Interface edits in a minibinder against a Dysgonomonas YhcH/YjgK/YiaL family protein

The starting design was a 64-residue helical minibinder, modelled against strands and surrounding loops of a YhcH/YjgK/YiaL family protein from Dysgonomonas. All structures and effects on binding described here came from computational prediction, and none was measured in a laboratory.

Target sequence: MTAFLVSSCNEKNVKDWTDKEVEVWLEQSEWNNIGIKPDSSIDKRFFVEQNIINPKSWKAALDFLEKGGFNEKELGRYDLADDGTYVNIEEYTTKDSSHFEAHRKFIDIQYLAKGKEYIRISSLDSVKKIVTEYSPDKDIEFFNKDEYTEHLLDGSNFIVLFPHQPHMPCMKADSNEHVRKVVVKIPFKEIK

Starting binder sequence: MITKDELEEEFIRHFLDGETGGDPREVLNDPELAQRLFAPDLTPEDREVLLEFLAERRKVYGIQ

Modelled complex:
């Protein structure tokens, strides 16, 4: 192996990693070792990038999820790190219809402690019909989209939603069901 | 007329889906703040629906 090749690998941004390099990093992390499974919808490359650039907040978030005990915690907000990383625990009844939403400042980790729901996931690459323009104060915009995939939360898995992944949460699975949901918000770090 | 289901949806959008920095427990005991944050266009008739929603939400939280 030449010194040039070794030096290139050491300086390579995660966006330029092979899929195998991404998987090796994930295998060495706590990714699949916190007692709930990472959903197959998760953008693994963005997950690795954000964990590398913001390791303290991601460790705090994943340790919180690993600790569990969500059905015994009081509802509301809990701060997890000093950079604005936090979690909300709330209860509600799942819905028949909603709008897609997207965030620009925060990444969502969504987990269902009780009950089940669908989350629809789409992309920013397709045409959208704006319902509510982006609000910096709330870090949210709402719109409609026709193209999406549908993903179940049922207590066995967690889903991670980055700013490029608009989503429609809280959708009924079989019926309108009472759920207890955990949503962790982690500041999104731009990667140059 | 606003319904309790619509108020639940706005509450969840405000505190769970969006990032607001607020404490939900403060809103549950402050109807004027709740109205400003997630029900700003209430009529006087809708205000009673908001009060009932907040009372029910306090029960979900285990508070009086």

Binder helix 1 supplied much of the interface. Its F11, I12 and L16 lay against a patch around target E90 and Y92, E9 formed a salt bridge with target K95, and D17 sat beside target E101. In the following loop, E19 reached target Y86, F106 and K138. R25 in helix 2 paired with target E74, while R57 and Y61 in helix 4 converged on target E90. Every edit was made in the binder, and each mutant was built on and compared with the current lead, initially the starting design. Residues cited with numbers above 64 belong to the target, and all others to the binder.

(1) E19S came out far ahead of the starting design in the prediction. The loop glutamate had rested against target Y86 and F106. Serine kept the backbone hydrogen bond to K138 and the contact with F106, and added hydrogen bonds to D139 and K185. The backbone of binder T20 also gained a bond to target Y86. A small hydroxyl probably suited this polar site better than a long acid near D139. This mutant became the current lead.

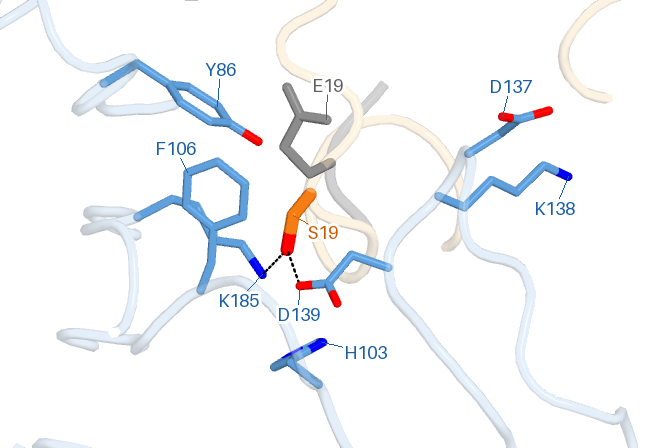
E19S near target Y86, F106, K138, D139 and K185, with the old side chain in gray, the new one in orange and target residues in blue. In every panel, a dashed line is a polar contact in that particular model; some don't hold up in repeat predictions, and the text doesn't count them.

(2) D17Q/R57M fell far behind the current lead. In helix 1, glutamine replaced a like-charge pairing with a hydrogen bond to target E101. In helix 4, however, methionine made no lasting contact, giving up arginine's salt bridge to E90 and hydrogen bond to the E91 backbone. Binder F11 and Y61 also stopped packing against E90. These losses plausibly outweighed any benefit at position 17, although the edits were not separated.

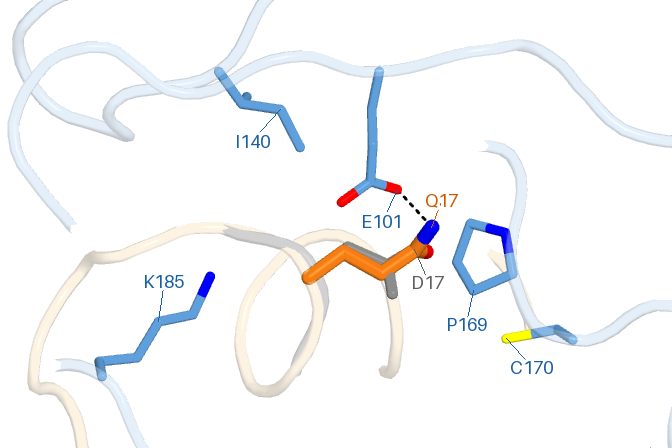
D17Q beside target E101, I140, C170 and K185.

(3) With E8T, the prediction put the mutant behind. The helix 1 glutamate had lain against target Y92 and hydrogen-bonded to the T93 backbone, whereas threonine held no consistent contact. Its side chain was probably too short to span the gap, and E8 was retained.

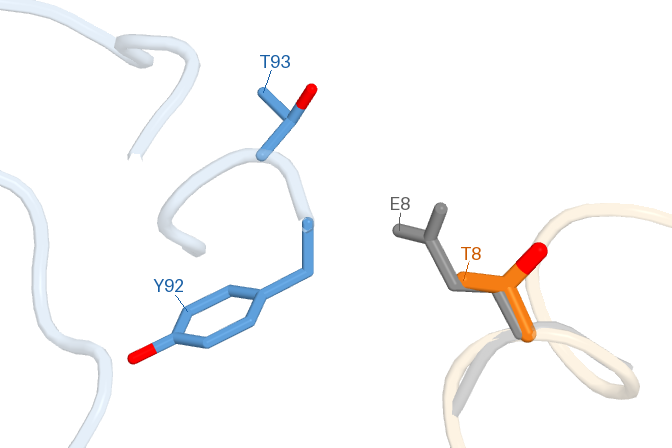
E8T with target Y92 and T93.

(4) L16Y/Y61A came out far behind. L16 had nestled among target N88, E90, Y92, K181 and V183, and Y61 had touched L75 and hydrogen-bonded to E90. The mutant could not be placed reliably on the target, so its contacts were unknown. Crowding in helix 1 and loss of the helix 4 ring were both possible causes.

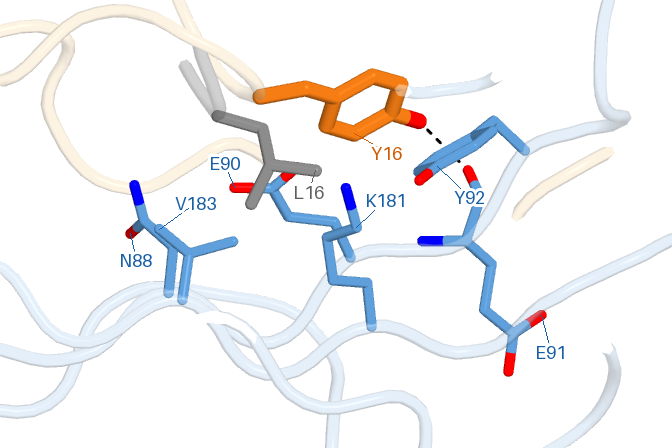
L16Y among target N88, E90, Y92, K181 and V183.

(5) I12V/D17S finished ahead in the prediction. Both edits shortened helix 1 side chains. Valine still met target Y92 but no longer reached E90. Serine hydrogen-bonded to E101, where aspartate had brought two negative charges together, and the backbone bond to K185 persisted. Relief of that repulsion was a reasonable explanation, but neither edit was tested alone. Both were carried forward with E19S in the current lead.

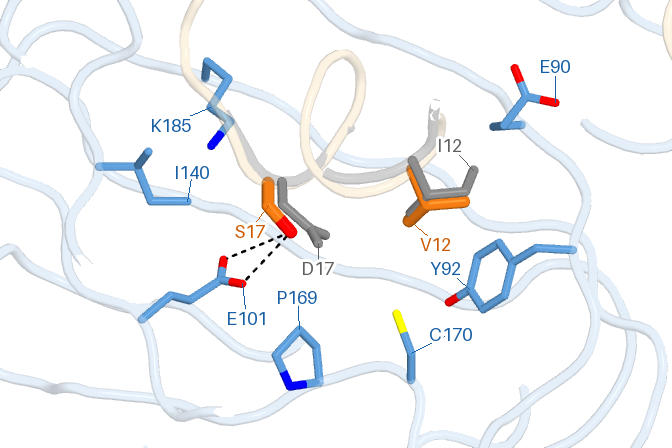
I12V and D17S with target E90, Y92, E101 and K185.

(6) R13Q/H14F came out about level with the current lead. In helix 1, glutamine lay against target F142 as arginine had, and phenylalanine packed against K138, which histidine had only grazed. Binder E9 lost its packing with target K95. The gain and loss may have offset each other, or neither mattered much. The edits were not kept.

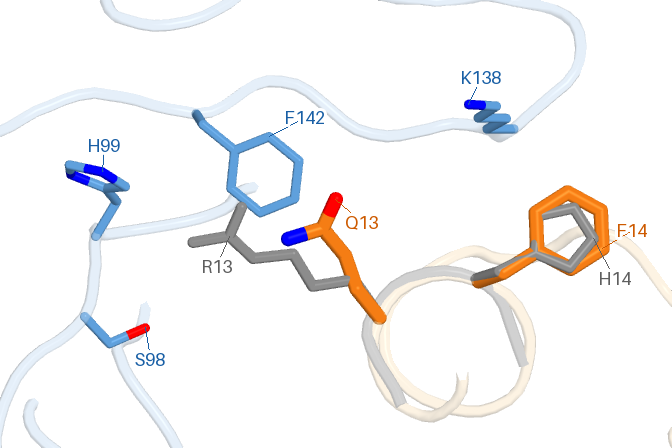
R13Q and H14F near target H99, K138 and F142.

(7) G22A left the design far behind. The loop glycine had made a backbone hydrogen bond to target N88, while alanine merely brushed R77. Nearby, binder S19 lost its hydrogen bonds to D139 and K185, although Y61 gained a contact with G76. Glycine allows tight approaches and backbone angles that other residues resist, so even one methyl group may have displaced the loop.

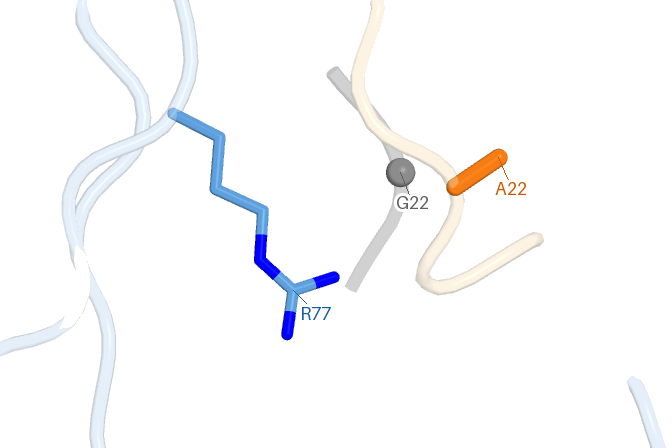
G22A next to target R77.

(8) The prediction placed R57E/Y61F far behind. Both original helix 4 residues had engaged target E90, arginine through a salt bridge and tyrosine through a hydrogen bond. No trustworthy arrangement of the complex emerged for the mutant. Setting an acid opposite E90 while removing the tyrosine hydroxyl probably undermined this site, though the share of each edit was unresolved.

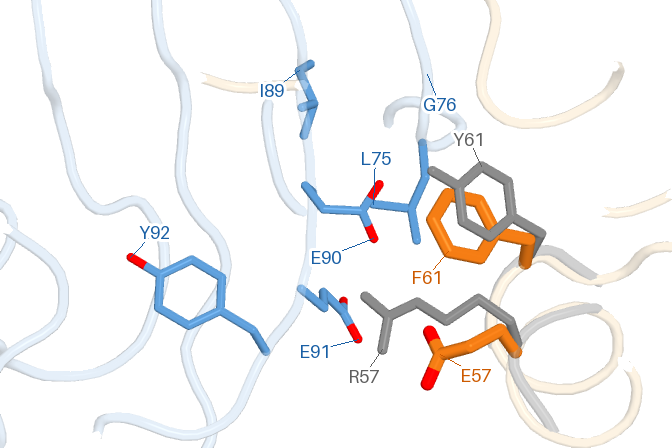
R57E and Y61F laid onto the earlier design's pose, near target L75, E90 and E91.

(9) G18W/D23W trailed the current lead by a wide margin. In the loop, W18 packed against target K138 and I140, which glycine had scarcely contacted, and W23 lay against R77 as aspartate had. Between them, S19 lost its hold on K185 and T20 its backbone bond to Y86. The added bulk appeared to buy packing at the expense of the loop's hydrogen bonds, but either tryptophan could have been responsible.

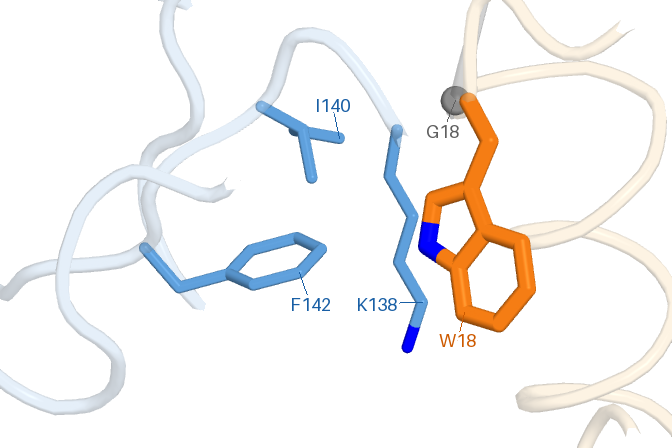
G18W beside target K138, I140 and F142.

(10) P24Y also came out far behind. Proline, in helix 2, had only skimmed target G76, N88 and E90, and the mutant's position on the target was uncertain. Such light contacts did not explain the size of the effect. Proline may have set the local backbone shape, or there may have been too little room for a tyrosine.

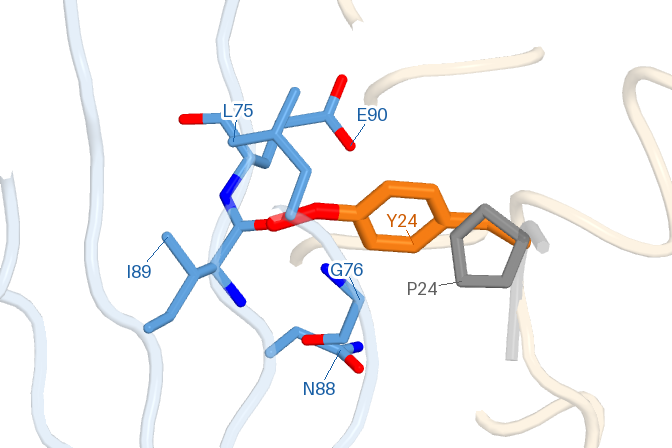
P24Y near target G76, N88 and E90.

(11) S19G ended up behind in the prediction. Glycine preserved the backbone bond to target K138 and made one to Y86, but gave up serine's hydrogen bonds to D139 and K185 and its packing against F106. Binder T20 traded contact with K138 for a bond to the D137 backbone, and G21 lost its bonds to R77 and Y86. Small size alone thus seemed insufficient to account for serine's advantage.

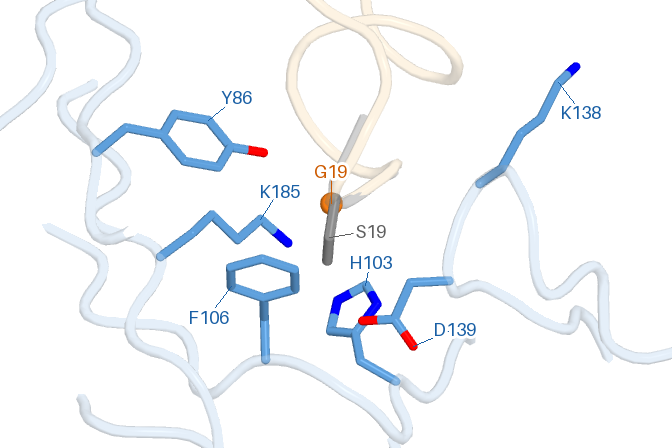
S19G among target Y86, F106, K138, D139 and K185.

(12) L37M dropped far behind. The helix 3 leucine had made only glancing contact with target K138, and methionine had no persistent partner on the target. The direct contacts offered little explanation, but binder S19 lost its hydrogen bonds to D139 and K185. Leucine may therefore have helped to position the loop indirectly, through packing within the binder.

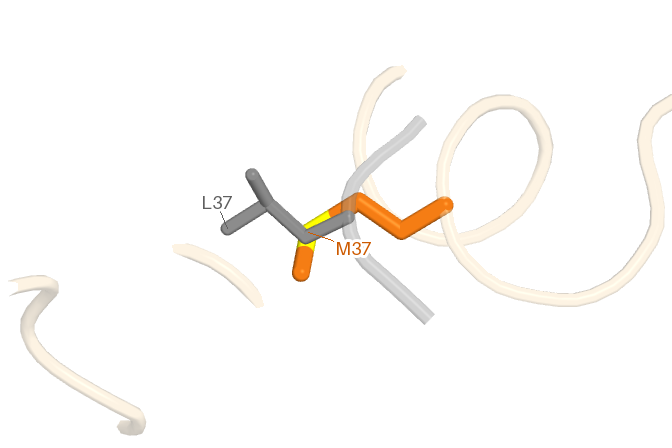
L37M, with no target residue close enough to be drawn.

(13) For P24K, the prediction was far behind that for the current lead. Proline's faint contacts near target G76, N88 and E90 gave way to a complex that could not be modelled with confidence. Since a flexible, charged residue fared like the aromatic one in mutant 10, the likelier requirement was proline's compactness or its restraint of the backbone.

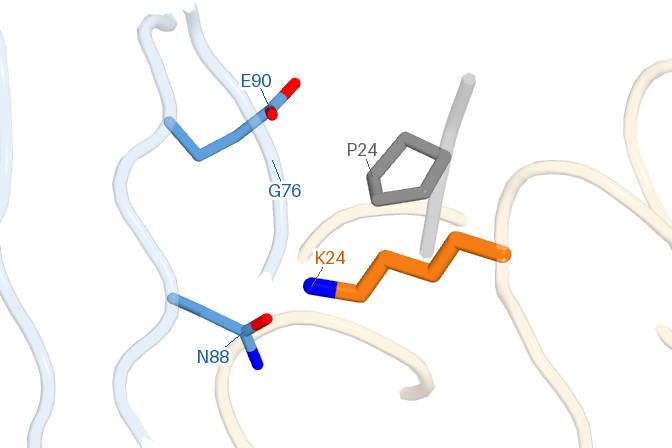
P24K with target G76, N88 and E90.

(14) R13T/R57H came out far behind. Threonine maintained the helix 1 contact with target F142. Histidine hydrogen-bonded to E90 but reproduced neither arginine's salt bridge nor its bond to the E91 backbone. Binder E9 also lost packing against K95, and S19 lost its bond to D139 and packing against K185. A shorter, mostly neutral residue at position 57 was a plausible cause, although R13T could have contributed.

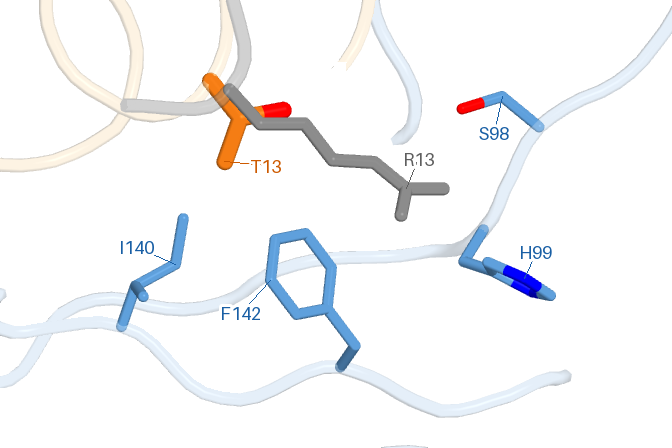
R13T near target S98, H99, I140 and F142.

(15) Y61A, on its own, finished far behind in the prediction. Alanine still touched target L75 but neither packed against E90 nor hydrogen-bonded to it. Binder P24 gained contact with G76, while T20 and G21 lost their backbone bonds to Y86, suggesting a shift in how the binder sat. Removing this tyrosine was therefore costly even without L16Y, whose role in mutant 4 remained open.

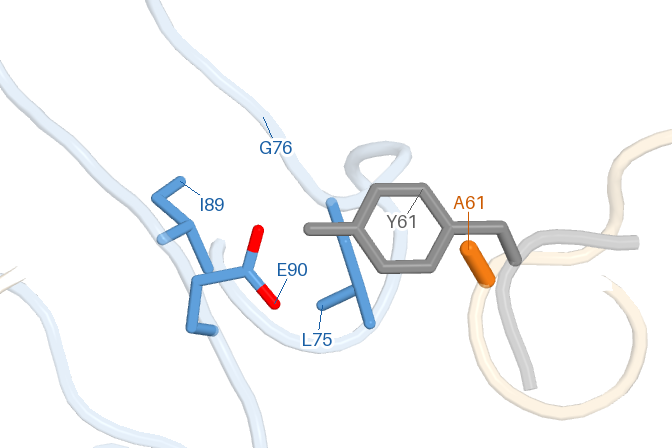
Y61A beside target L75, G76, I89 and E90.

(16) E8I/S19A put the design far behind. Like threonine before it, isoleucine at position 8 failed to keep the contacts with target Y92 and T93. Alanine retained the backbone bond to K138 and rested against K138 and D139, but the hydrogen bonds to D139 and K185 were gone. Packing between E9 and K95 and the bond from G21 to Y86 also disappeared. Each edit removed a polar group, and both may have mattered.

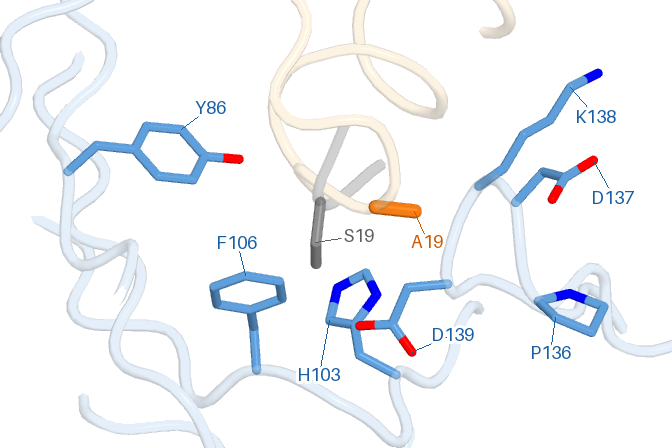
S19A among target Y86, F106, K138 and D139.

(17) G21W lagged far behind the current lead. The glycine backbone had hydrogen-bonded to target R77 and Y86, whereas tryptophan made only marginal contact with R77. Losses spread along the loop, taking the S19 bond to K185, the T20 contact with K138 and the D23 contact with R77. The large ring probably kept the loop from settling against the target.

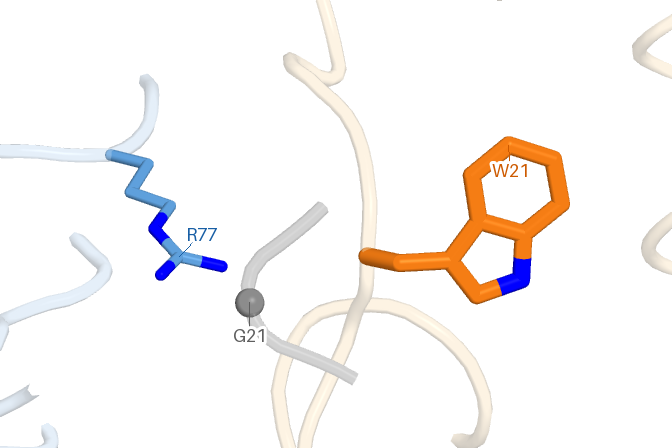
G21W near target R77, with the old binder laid onto the new pose.

(18) Y61V came out far behind in the prediction. Tyrosine had spanned target L75 and E90, and with valine no dependable placement was found. Together with Y61A, this suggested that a small hydrophobic residue could not replace tyrosine's reach and its hydrogen bond to E90.

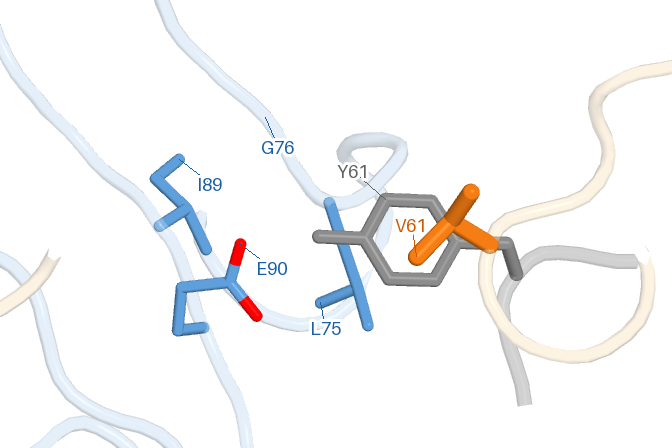
Y61V with target L75, G76, I89 and E90.

The best design overall was mutant 5, carrying I12V/D17S/E19S. It came out far ahead of the starting design, and its interface was predicted with confidence.

Final binder sequence: MITKDELEEEFVRHFLSGSTGGDPREVLNDPELAQRLFAPDLTPEDREVLLEFLAERRKVYGIQ

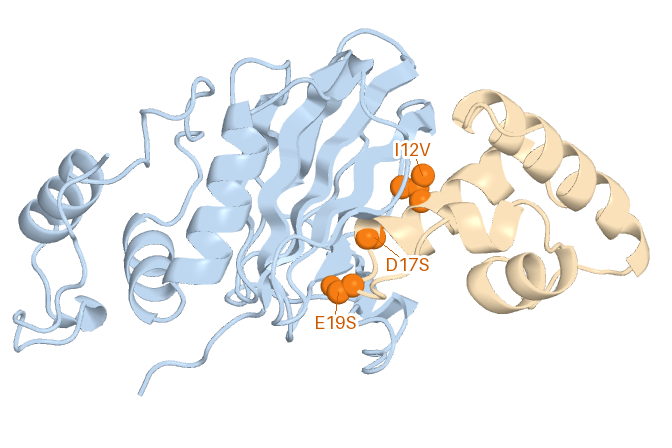
The final complex, with the target in pale blue, the binder in pale orange and the side chains changed by I12V/D17S/E19S as orange spheres.

The predictions favored a binder that met target E90 with a long, positively charged side chain at position 57 and a tyrosine at 61. The case for Y61 rested on single edits, whereas R57 was only changed alongside other residues. They also favored small hydrogen-bonding side chains over acids near target E101 and D139: serine at 19 and, less certainly, serine at 17, which arrived together with V12. Glycines at 21 and 22 appeared to let the loop backbone bond to target R77, Y86 and N88.

Along helix 1, the preferred design kept a long polar E8 reaching target T93, with hydrophobic F11, V12 and L16 over the patch around E90 and Y92. Salt bridges from E9 to K95 and from R25 to E74 were present but never tested directly, and positions 13 and 14 tolerated R13Q/H14F. The predictions argued against adding bulk to the loop, removing the partners of E90, or replacing P24 and L37, which seemed to support the interface despite hardly contacting the target.